# Side-chain swaps in a nanobody against a peptidyl-prolyl isomerase

The target was a eukaryotic peptidyl-prolyl cis-trans isomerase.

Target sequence: MSGQTTFSAAPAITNRQYSSQEGTPGPISYDFSNPIVFFDVNLGSQPMGRIKVQLFKDKLPRTAENFRQFCTGEYKVNGIPQGYKGCKFHRIIKDFMIQGGDFLRHNGTGSASIYGTTTFADESFEFPHEPFSVSMANSGPNTNGCQFFICCTSLPHLDRKHVVFGRVVEGFDVVRKIEHVPTDDNDKPYPFEVTIVECGEM

Starting nanobody, numbered sequentially along the chain: QLQLVESGGGLVQAGGSLRLSCTASGSVVAMGWFRQGPGKEREFVAYIDVSDGSIYYADSVKGRFTISRDNAKNTLYLQMNSLKSEDTAVYYCAAFYMKGGEEYPVWGKGTRVTVSS

Here is the predicted structure of the unmutated complex.
Amino acid sequence: MSGQTTFSAAPAITNRQYSSQEGTPGPISYDFSNPIVFFDVNLGSQPMGRIKVQLFKDKLPRTAENFRQFCTGEYKVNGIPQGYKGCKFHRIIKDFMIQGGDFLRHNGTGSASIYGTTTFADESFEFPHEPFSVSMANSGPNTNGCQFFICCTSLPHLDRKHVVFGRVVEGFDVVRKIEHVPTDDNDKPYPFEVTIVECGEM
Amino acid sequence: QLQLVESGGGLVQAGGSLRLSCTASGSVVAMGWFRQGPGKEREFVAYIDVSDGSIYYADSVKGRFTISRDNAKNTLYLQMNSLKSEDTAVYYCAAFYMKGGEEYPVWGKGTRVTVSS
């Protein structure tokens, strides 16, 4: 077998989309303390609360820095910040995970990284998928980009297939509220969107 | 679409054994067992990666529980030995399948296991 059985696309990027290719990251931070980022999340116009995520930058500096810059808006296209502000949780499956981070196409088909490429390599598989783990969505080996998911249960079959790079440290109830929002037949929030209305670094 | 049919739960004395089974109606990439005890969140018990046959157990059940799969019948088994009161839970079969390049879970209805002292 040519290794095709190692390509699991779940949670997946269904179609890759090149970023605008002209994106410019902020300076790479070499502070290896583990930063905390936040999302303020709305259901439609109603605030749901804040989620705080600790990034494992000490162990996964490339994956964590990529995520951090999309939270802070330090990644810019034509001088305009691009990242998770205004981004949706576009795929929500109760008892499984909540997925977001597609700020390009808002539907699971977009991918971008701060590294001048649409995707980047799997950095480490040392952390397991436990409830509230934060992990990279991908479309197979070495296809990390901007999409991520937060585990709503233990998902050990994803270990060594998806890169866990952080954990929720505050706002567990907000994650549970998002998990239980109404969705359409494609697991997309409906009739109201779930939107990151503000995000950044603590 | 994909359906799971579970069986095998029941009442058993501590130290006893039970065997759970779960049959999937279609192709899967992984199957496993999860459980939810009273007042607790659903937790992982055991799983098989269908592609390579890799097997994983939660620490709390290692050495006591054995997961296996009959590929011809598309049936997953969980042999539970040396049962403890802490094993009392609703046991859920889970399967994970691919549709349109995305992974989806399906959960069984659950089967109750009660371990009496």
């Amino acid at each position: 077998m040519s290794g095709q059985t190692t390509f699991s696309a779940a949670p997946a990027i269904t179609n890759r989309q090149y970023s605008s290719q002209e994106g410019t990251p902020g300076p790479i931070s070499y502070d290896f303390s583990n930063p905390i980022v936040f999302f303020d999340v709305n259901l439609g116009s109603q605030p749901m609360g804040r989620i705080k995520v600790q990034l494992f930058k000490d162990k996964l500096p490339r994956t964590a820095e990529n995520f951090r810059q999309f939270c802070t808006g330090e990644y810019k296209v034509n001088g305009i910040p691009q990242g998770y502000k205004g981004c949706k949780f576009h795929r929500i499956i109760k008892d499984f995970m909540i997925q977001g981070g597609d700020f390009l196409r808002h539907n699971g088909t977009g991918s971008a990284s701060i590294y001048g490429t649409t995707t980047f390599a799997d950095e480490s598989f040392e952390f397991p998928h436990e409830p509230f783990s934060v992990s990279m969505a991908n479309s197979g080996p070495n296809t990390n980009g901007c999409q991520f998911f937060i585990c709503c249960t233990s998902l050990p079959h994803l270990d060594r297939k998806h890169v866990v790079f952080g954990r929720v440290v505050e706002g567990f109830d907000v994650v549970r509220k998002i998990e239980h929002v109404p969705t359409d037949d494609n697991d997309k929030p409906y009739p109201f969107e779930v939107t990151i209305v503000e995000c950044g670094e603590m | 679409q994909l359906q799971l049919v579970e069986s095998g739960g029941g009442l058993v004395q501590a130290g006893g054994s039970l065997r759970l089974s779960c049959t999937a109606s279609g192709s899967v990439v992984a199957m496993g067992w999860f459980r939810q005890g009273p007042g607790k969140e659903r937790e992982f018990v055991a799983y098989i990666d269908v592609s390579d046959g890799s097997i994983y157990y939660a620490d709390s059940v290692k050495g006591r529980f054995t997961i296996s799969r009959d590929n011809a019948k598309n049936t997953l088994y969980l042999q539970m030995n040396s049962l403890k009161s802490e094993d009392t839970a609703v046991y859920y079969c889970a399967a994970f399948y691919m549709k349109g390049g995305e992974e989806y879970p399906v959960w069984g209805k659950g089967t109750r296991v009660t371990v009496s002292s």

All structures and effects on binding described here came from computation, not from experiment.

## The binder loop beside target Arg91 and Phe96

Ser51→Gln + Glu103→Val ranked far worse than the starting nanobody. Binder Ser51 had no stable partner, but Glu103 had lain against target Ala10, Phe96 and His157, with a hydrogen bond to His157 and a backbone hydrogen bond to Arg91. A valine side chain cannot hydrogen-bond, which may have mattered, though the new complex could not be modelled reliably.

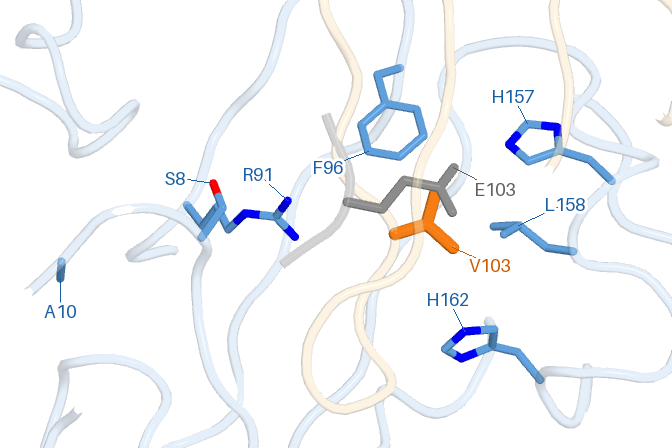
Glu103→Val near target Ala10, Arg91, Phe96 and His157, with the old side chain gray, the new one orange and target residues blue. Throughout, dashed lines are the polar contacts of just the one model drawn; the text follows the consensus of the predictions, so the two can differ.

Met98→Val + Glu102→Gln ranked better and became the current lead. The shorter Val98 gave up methionine's contact with target Ala9. Gln102 lost the contact with target Thr14 but stayed against Arg91, where a hydrogen bond replaced the salt bridge. A neutral amide could evidently partner that arginine, although these contacts do not explain the gain.

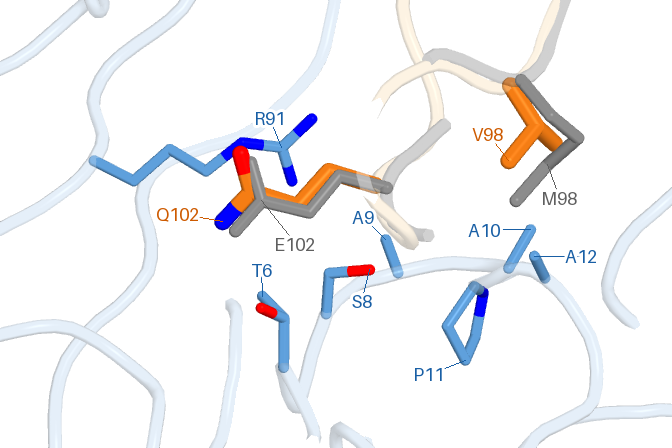
Met98→Val and Glu102→Gln, with target Ser8, Ala9 and Arg91.

With Val98→Phe + Glu103→Leu, predicted affinity fell sharply, and the pair was dropped. No trustworthy binding geometry emerged. Binder Val98 had no lasting contact to lose, so suspicion falls on the loss of Glu103's polar link to target His157, though a bulky ring at 98 could have caused trouble of its own.

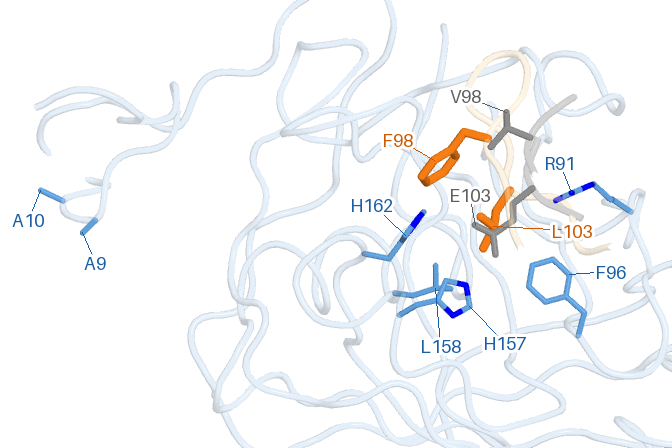
Val98→Phe and Glu103→Leu beside target Ala9, Arg91, Phe96 and His157.

Ser51→Gly + Phe96→Tyr was predicted to be harmless but brought no gain, so the lead stood. Binder Ser51 had only grazed target Lys161. The binder's Phe96 had nestled against target Phe96, Leu155 and His157, and tyrosine kept all but the leucine contact. This patch seemed to accept a more polar aromatic ring.

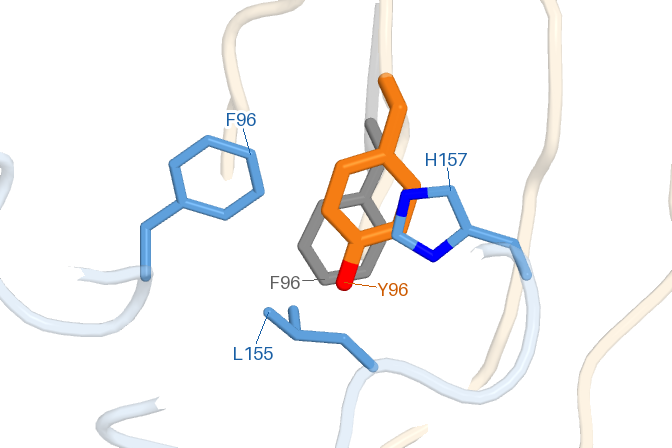
Binder Phe96→Tyr against target Phe96, Leu155 and His157.

Glu103→Val + Tyr104→Val ranked far below the current lead. In the lead, binder Tyr104 covered target Ile93 while Glu103 engaged target Arg91, Phe96 and His157. Two small branched side chains plausibly offered too little reach and polarity, but the design gave no dependable pose in which to check this.

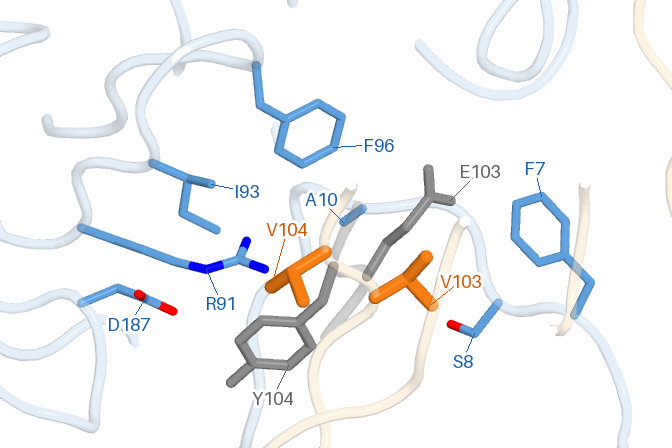
Glu103→Val and Tyr104→Val, with target Arg91, Ile93 and Phe96.

## The target surface from Pro156 to Lys161

Tyr47→Glu + Phe96→His raised predicted affinity, and both swaps were carried forward. Binder Tyr47, on the framework face, had simply rested on target Leu155, Pro156 and His157. Glutamate kept the latter two contacts and added hydrogen bonds to His157 and its backbone, a job that suits a carboxylate.

Binder His96 still met target Phe96 and His157 but not Leu155. Nearby, binder Asp49 settled against target His157, and binder Tyr56 against Pro156. The new hydrogen bonds are the likeliest source of the gain, although neither swap was tested alone.

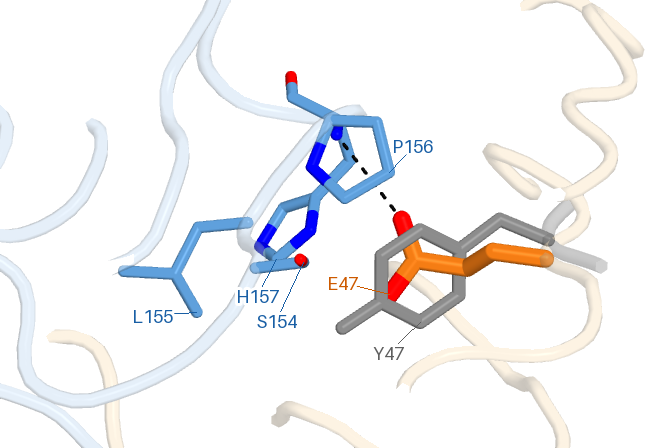
Tyr47→Glu beside target Leu155, Pro156 and His157.

Asp49→His + Tyr56→Trp ranked worse than this new lead. Binder Asp49 had formed salt bridges with target Arg160 and Lys161, whereas histidine managed only a hydrogen bond to Lys161. Trp56 touched target Pro156 and His157 but lacked tyrosine's hydrogen bond to Arg160. The binder also shifted, and its Asp52 lost a salt bridge to Arg160, suggesting poorer charge pairing across this basic patch.

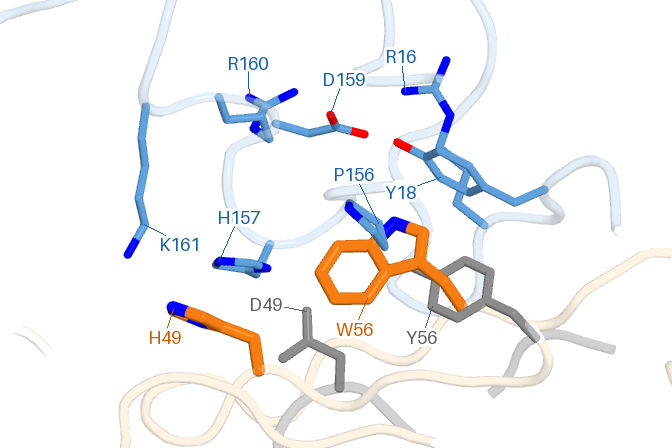
Asp49→His and Tyr56→Trp, with target Pro156, His157, Arg160 and Lys161.

Glu47→Asp + Asp49→Ser left predicted affinity about level and was not kept. The similar ranking concealed a different binding mode. Binder Asp47 now lay against target Gly44, Ser45 and Phe192, hydrogen-bonding to Ser45, while binder Ser49 bonded to target Gln46. Because both residues had left the His157 area, this result does not show that the original site tolerates them.

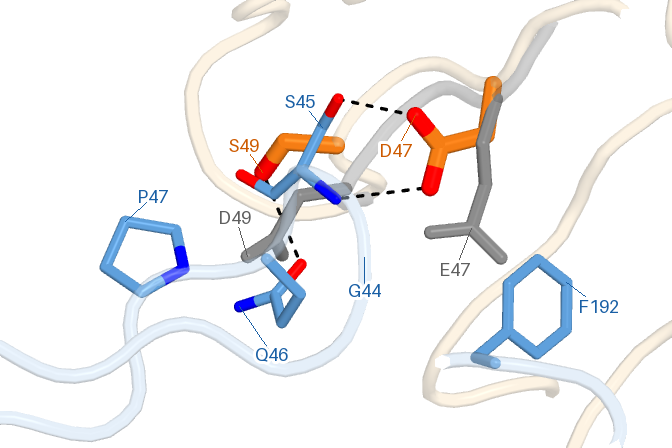
Glu47→Asp and Asp49→Ser near target Gly44, Ser45, Gln46 and Phe192, with the old binder laid onto the new pose.

Ser54→Thr + Val98→Ile ranked about the same as the current lead, which stayed in place. Binder residue 54 only brushed target Arg160 as either serine or threonine, and residue 98 had no persistent partner in either form. Adding a carbon at each of these peripheral positions apparently changed little.

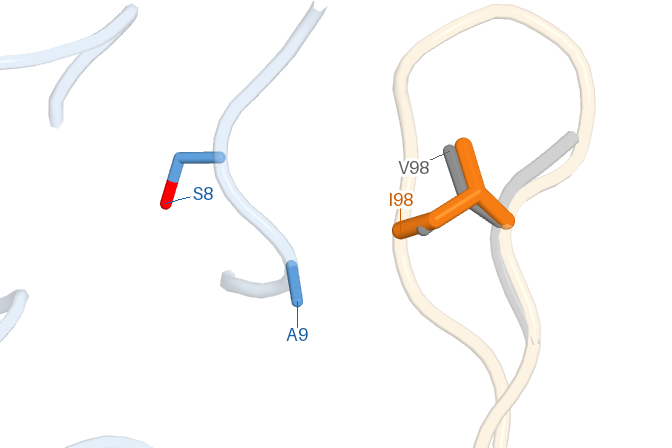
Val98→Ile, with target Ser8 and Ala9.

Asp49→Thr + Tyr104→Phe was predicted to be very harmful. Binder Phe104 still covered target Ile93, so the visible damage lay elsewhere. Thr49 hardly reached target His157 and could not replace the salt bridges to Arg160 and Lys161. As the pose moved, binder Asp52 lost its bridge to Arg160 too. The missing charge looks a likelier cause than the missing tyrosine hydroxyl.

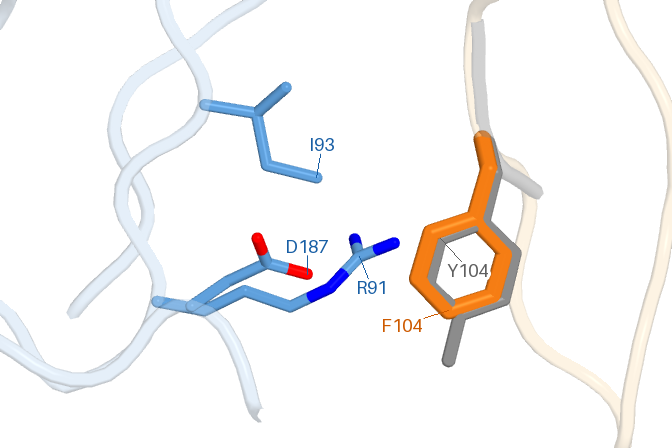
Tyr104→Phe near target Arg91, Ile93 and Asp187, with the old binder superimposed on the new pose.

## Around target Phe96 and His157

Predicted affinity was higher with Val29→Ile + His96→Phe, which became the current lead. Restoring the binder's phenylalanine recovered the contact with target Leu155 while keeping Phe96 and His157, as suits a nonpolar ring. Binder Ile29 just reached target His157, where valine had made no regular contact, and the pose adjusted. Better packing may have helped, but Tyr96 had earlier lost Leu155 at no apparent cost, so that contact is probably not the whole explanation.

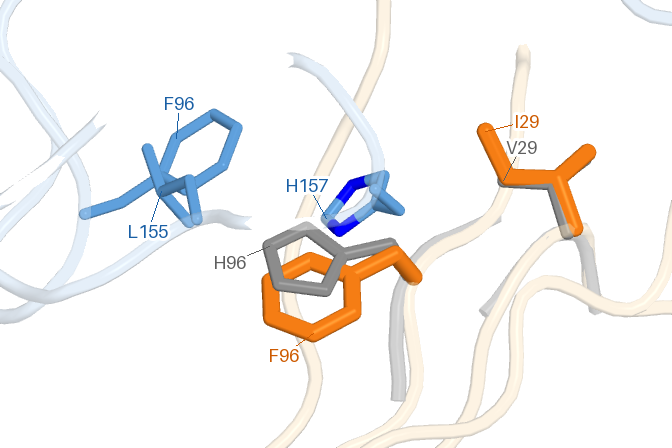
Binder Val29→Ile and His96→Phe, with target Phe96, Leu155 and His157.

Glu103→Gln + Pro105→Leu ranked far worse. Binder Gln103 preserved the backbone hydrogen bond to target Arg91, the contact with Phe96 and a hydrogen bond to His157, but no longer packed against that histidine. Leu105 kept proline's contact with target Phe96 and lost Ile93. The cost could reflect the missing charge, the loss of proline's rigidity in the loop, or both.

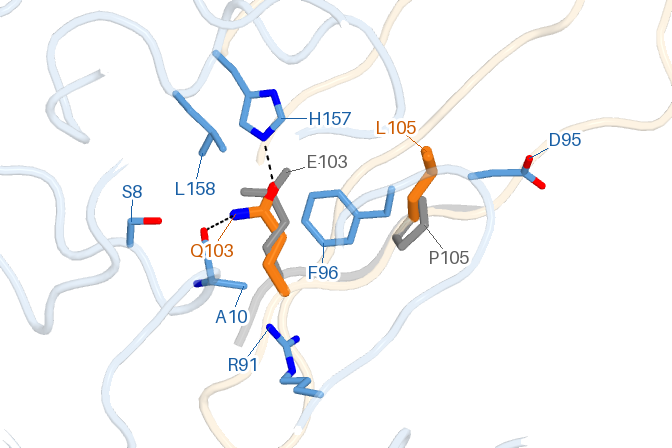
Glu103→Gln and Pro105→Leu beside target Arg91, Phe96 and His157.

Tyr56→Trp + Glu103→Thr lowered predicted affinity steeply. Binder Thr103 held on to target Arg91 and Phe96 but, being shorter, lost both the packing and the hydrogen bond at His157. Binder Asp49 also came off that histidine. Trp56 gained a contact with it, which evidently did not compensate.

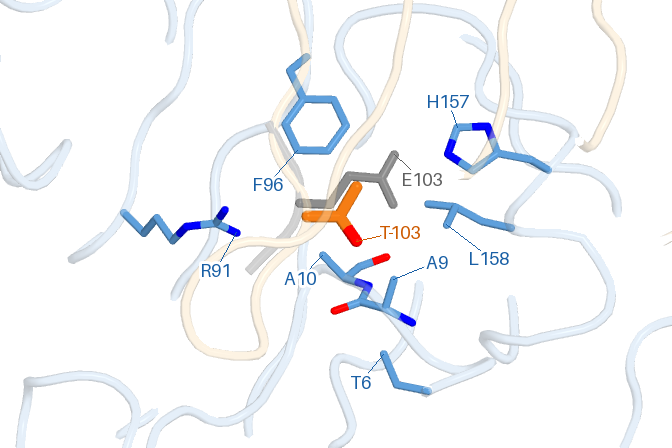
Glu103→Thr, with target Arg91, Phe96, His157 and Leu158.

For Gly101→His + Glu103→Lys, predicted affinity was much lower than the lead's. Binder residue 101 only skimmed the target's N-terminal segment before and after. Lys103 retained the backbone bond to target Arg91 but left Phe96 and His157 for Leu158 and a hydrogen bond to His162. Binder Phe34 also picked up target Thr153. These new contacts seemed a poor exchange for those the glutamate had made.

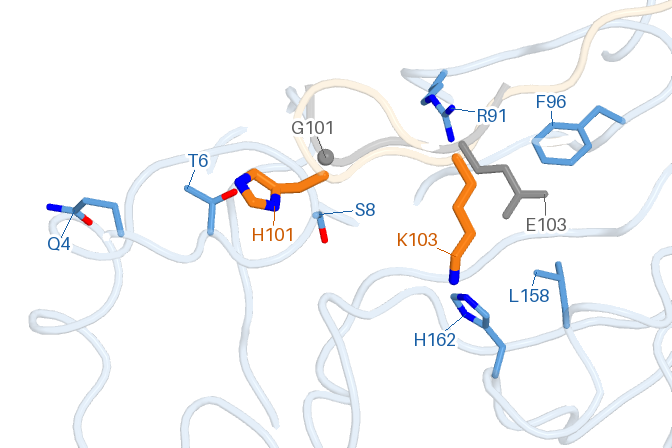
Gly101→His and Glu103→Lys near target Thr6, Ser8, Arg91, Leu158 and His162.

## Polar partners of target His157, Arg160, Lys161 and Arg91

Ala30→Ile + Asp49→Asn was predicted to be strongly harmful. Binder Ile30 touched target His157 just as alanine had, but Asn49 lost both that histidine and the salt bridge to Lys161. The binder shifted, pulling its Phe44 off target Ser154 and costing its Glu47 the Pro156 contact and a hydrogen bond to His157. Either the extra bulk at 30 or the neutral amide at 49 could have unsettled this face.

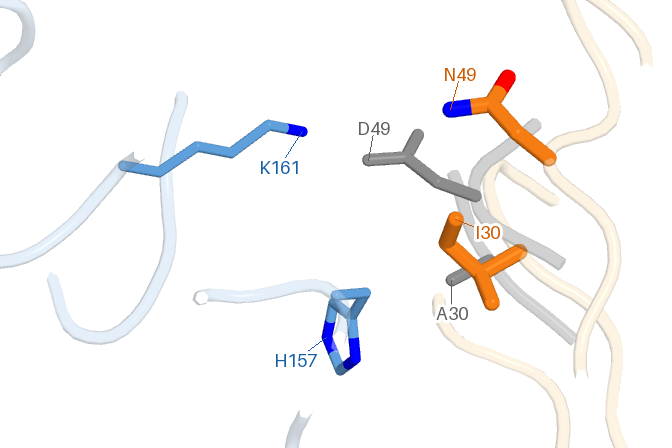
Ala30→Ile and Asp49→Asn, with target His157 and Lys161.

Glu47→Arg + Asp52→Ile ranked far behind the current lead. Binder Arg47 still touched and hydrogen-bonded to target His157 but lost its backbone and Pro156, while Ile52 gave up the salt bridge to target Arg160. In the shifted pose, binder Ala30 and Asp49 left His157 and binder Phe96 left Leu155, although binder Arg42 gained packing against target Asp95. Removing two acids and adding a base probably suited this basic surface poorly.

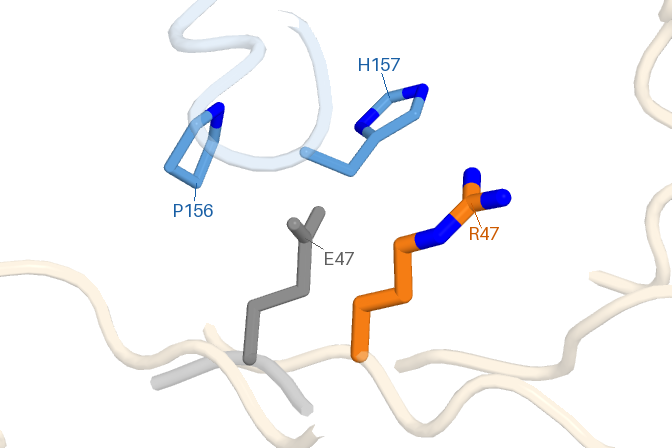
Glu47→Arg beside target Pro156 and His157.

After Ser51→Thr + Glu103→Phe, predicted affinity fell a long way. Binder Ser51 had been hydrogen-bonded to target Lys161 in this lead, whereas threonine merely brushed Ala12. Phe103 lay against target Ala9, Phe96 and Leu158 and made backbone bonds to Ser8 and Arg91. However, neither it nor binder Asp49 packed against His157, and the added nonpolar surface apparently could not replace the lost polar interactions.

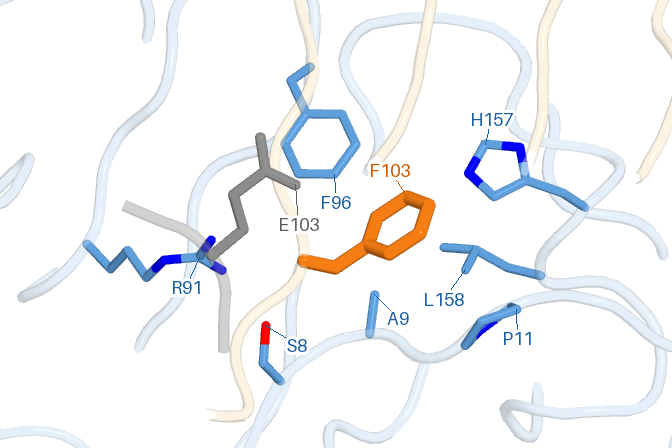
Glu103→Phe among target Ser8, Ala9, Arg91, Phe96 and Leu158.

Glu47→Tyr + Gln102→Glu, which restored two starting residues, ranked far worse. Binder Glu102 regained its salt bridge to target Arg91 and touched Thr6 and Ser8. Tyr47 stayed against target Pro156 and His157 but made neither of glutamate's hydrogen bonds, and binder Asp49 slipped off His157 as the pose moved. This fits the idea that bonding to His157 mattered more than the Arg91 salt bridge, though the paired swaps cannot prove it.

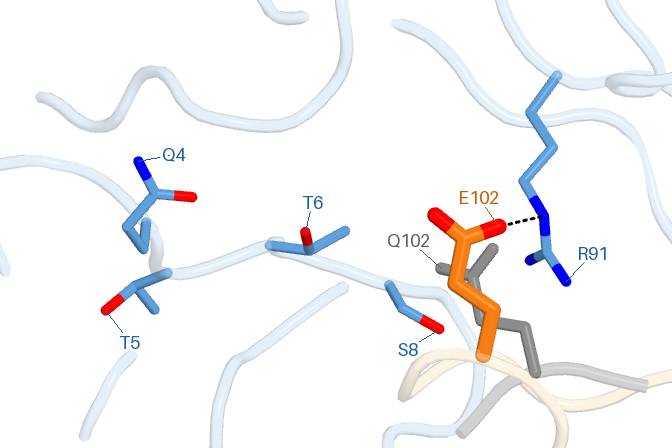
Gln102→Glu, with target Thr6, Ser8 and Arg91.

## The whole interface

The best design overall carried Val29→Ile + Tyr47→Glu + Met98→Val + Glu102→Gln, with binder position 96 back at its original phenylalanine. It ranked far better than the starting nanobody, and its interface was predicted with confidence.

Final sequence: QLQLVESGGGLVQAGGSLRLSCTASGSVIAMGWFRQGPGKEREFVAEIDVSDGSIYYADSVKGRFTISRDNAKNTLYLQMNSLKSEDTAVYYCAAFYVKGGQEYPVWGKGTRVTVSS

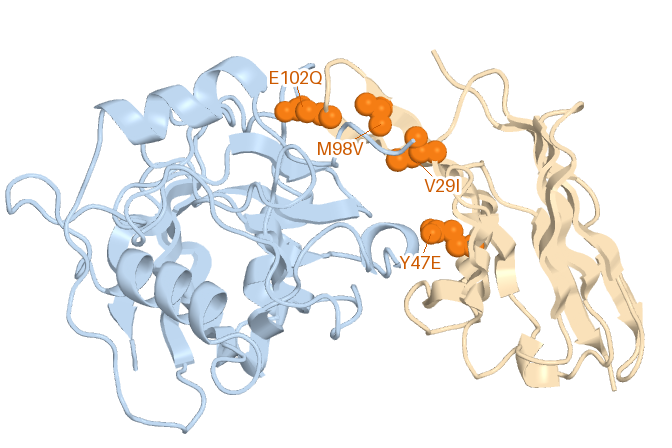
The final complex, with the target pale blue, the binder pale orange and side chains that differ from the start as orange spheres.

The predictions favored a binder that surrounds target His157. Binder Glu47 and Glu103 hydrogen-bonded to it, while Ala30, Asp49 and Phe96 packed against it. Every design that replaced Glu103 ranked far worse, whether the substitute was nonpolar, polar or basic, although each also carried a second swap.

They also favored acids opposite the target's basic residues. Binder Asp49 paired with target Lys161, Asp52 with Arg160 and Glu41 with Arg176, and binder Ser51 and Ser54 added hydrogen bonds. Target Arg91 was the exception, since a neutral Gln102 served there.

Rings supplied most of the remaining packing. Binder Phe44 and Tyr56 met target Pro156, Tyr104 and Pro105 covered target Ile93, and Trp107 lay on target Asp95. Binder position 96 accepted several aromatics, with phenylalanine in the best design, and positions 54 and 98 tolerated conservative swaps.

The changes to avoid, by these predictions, are replacing Glu103, stripping the acids from binder positions 47, 49 and 52, and trading hydrogen bonds to target His157 for extra bulk.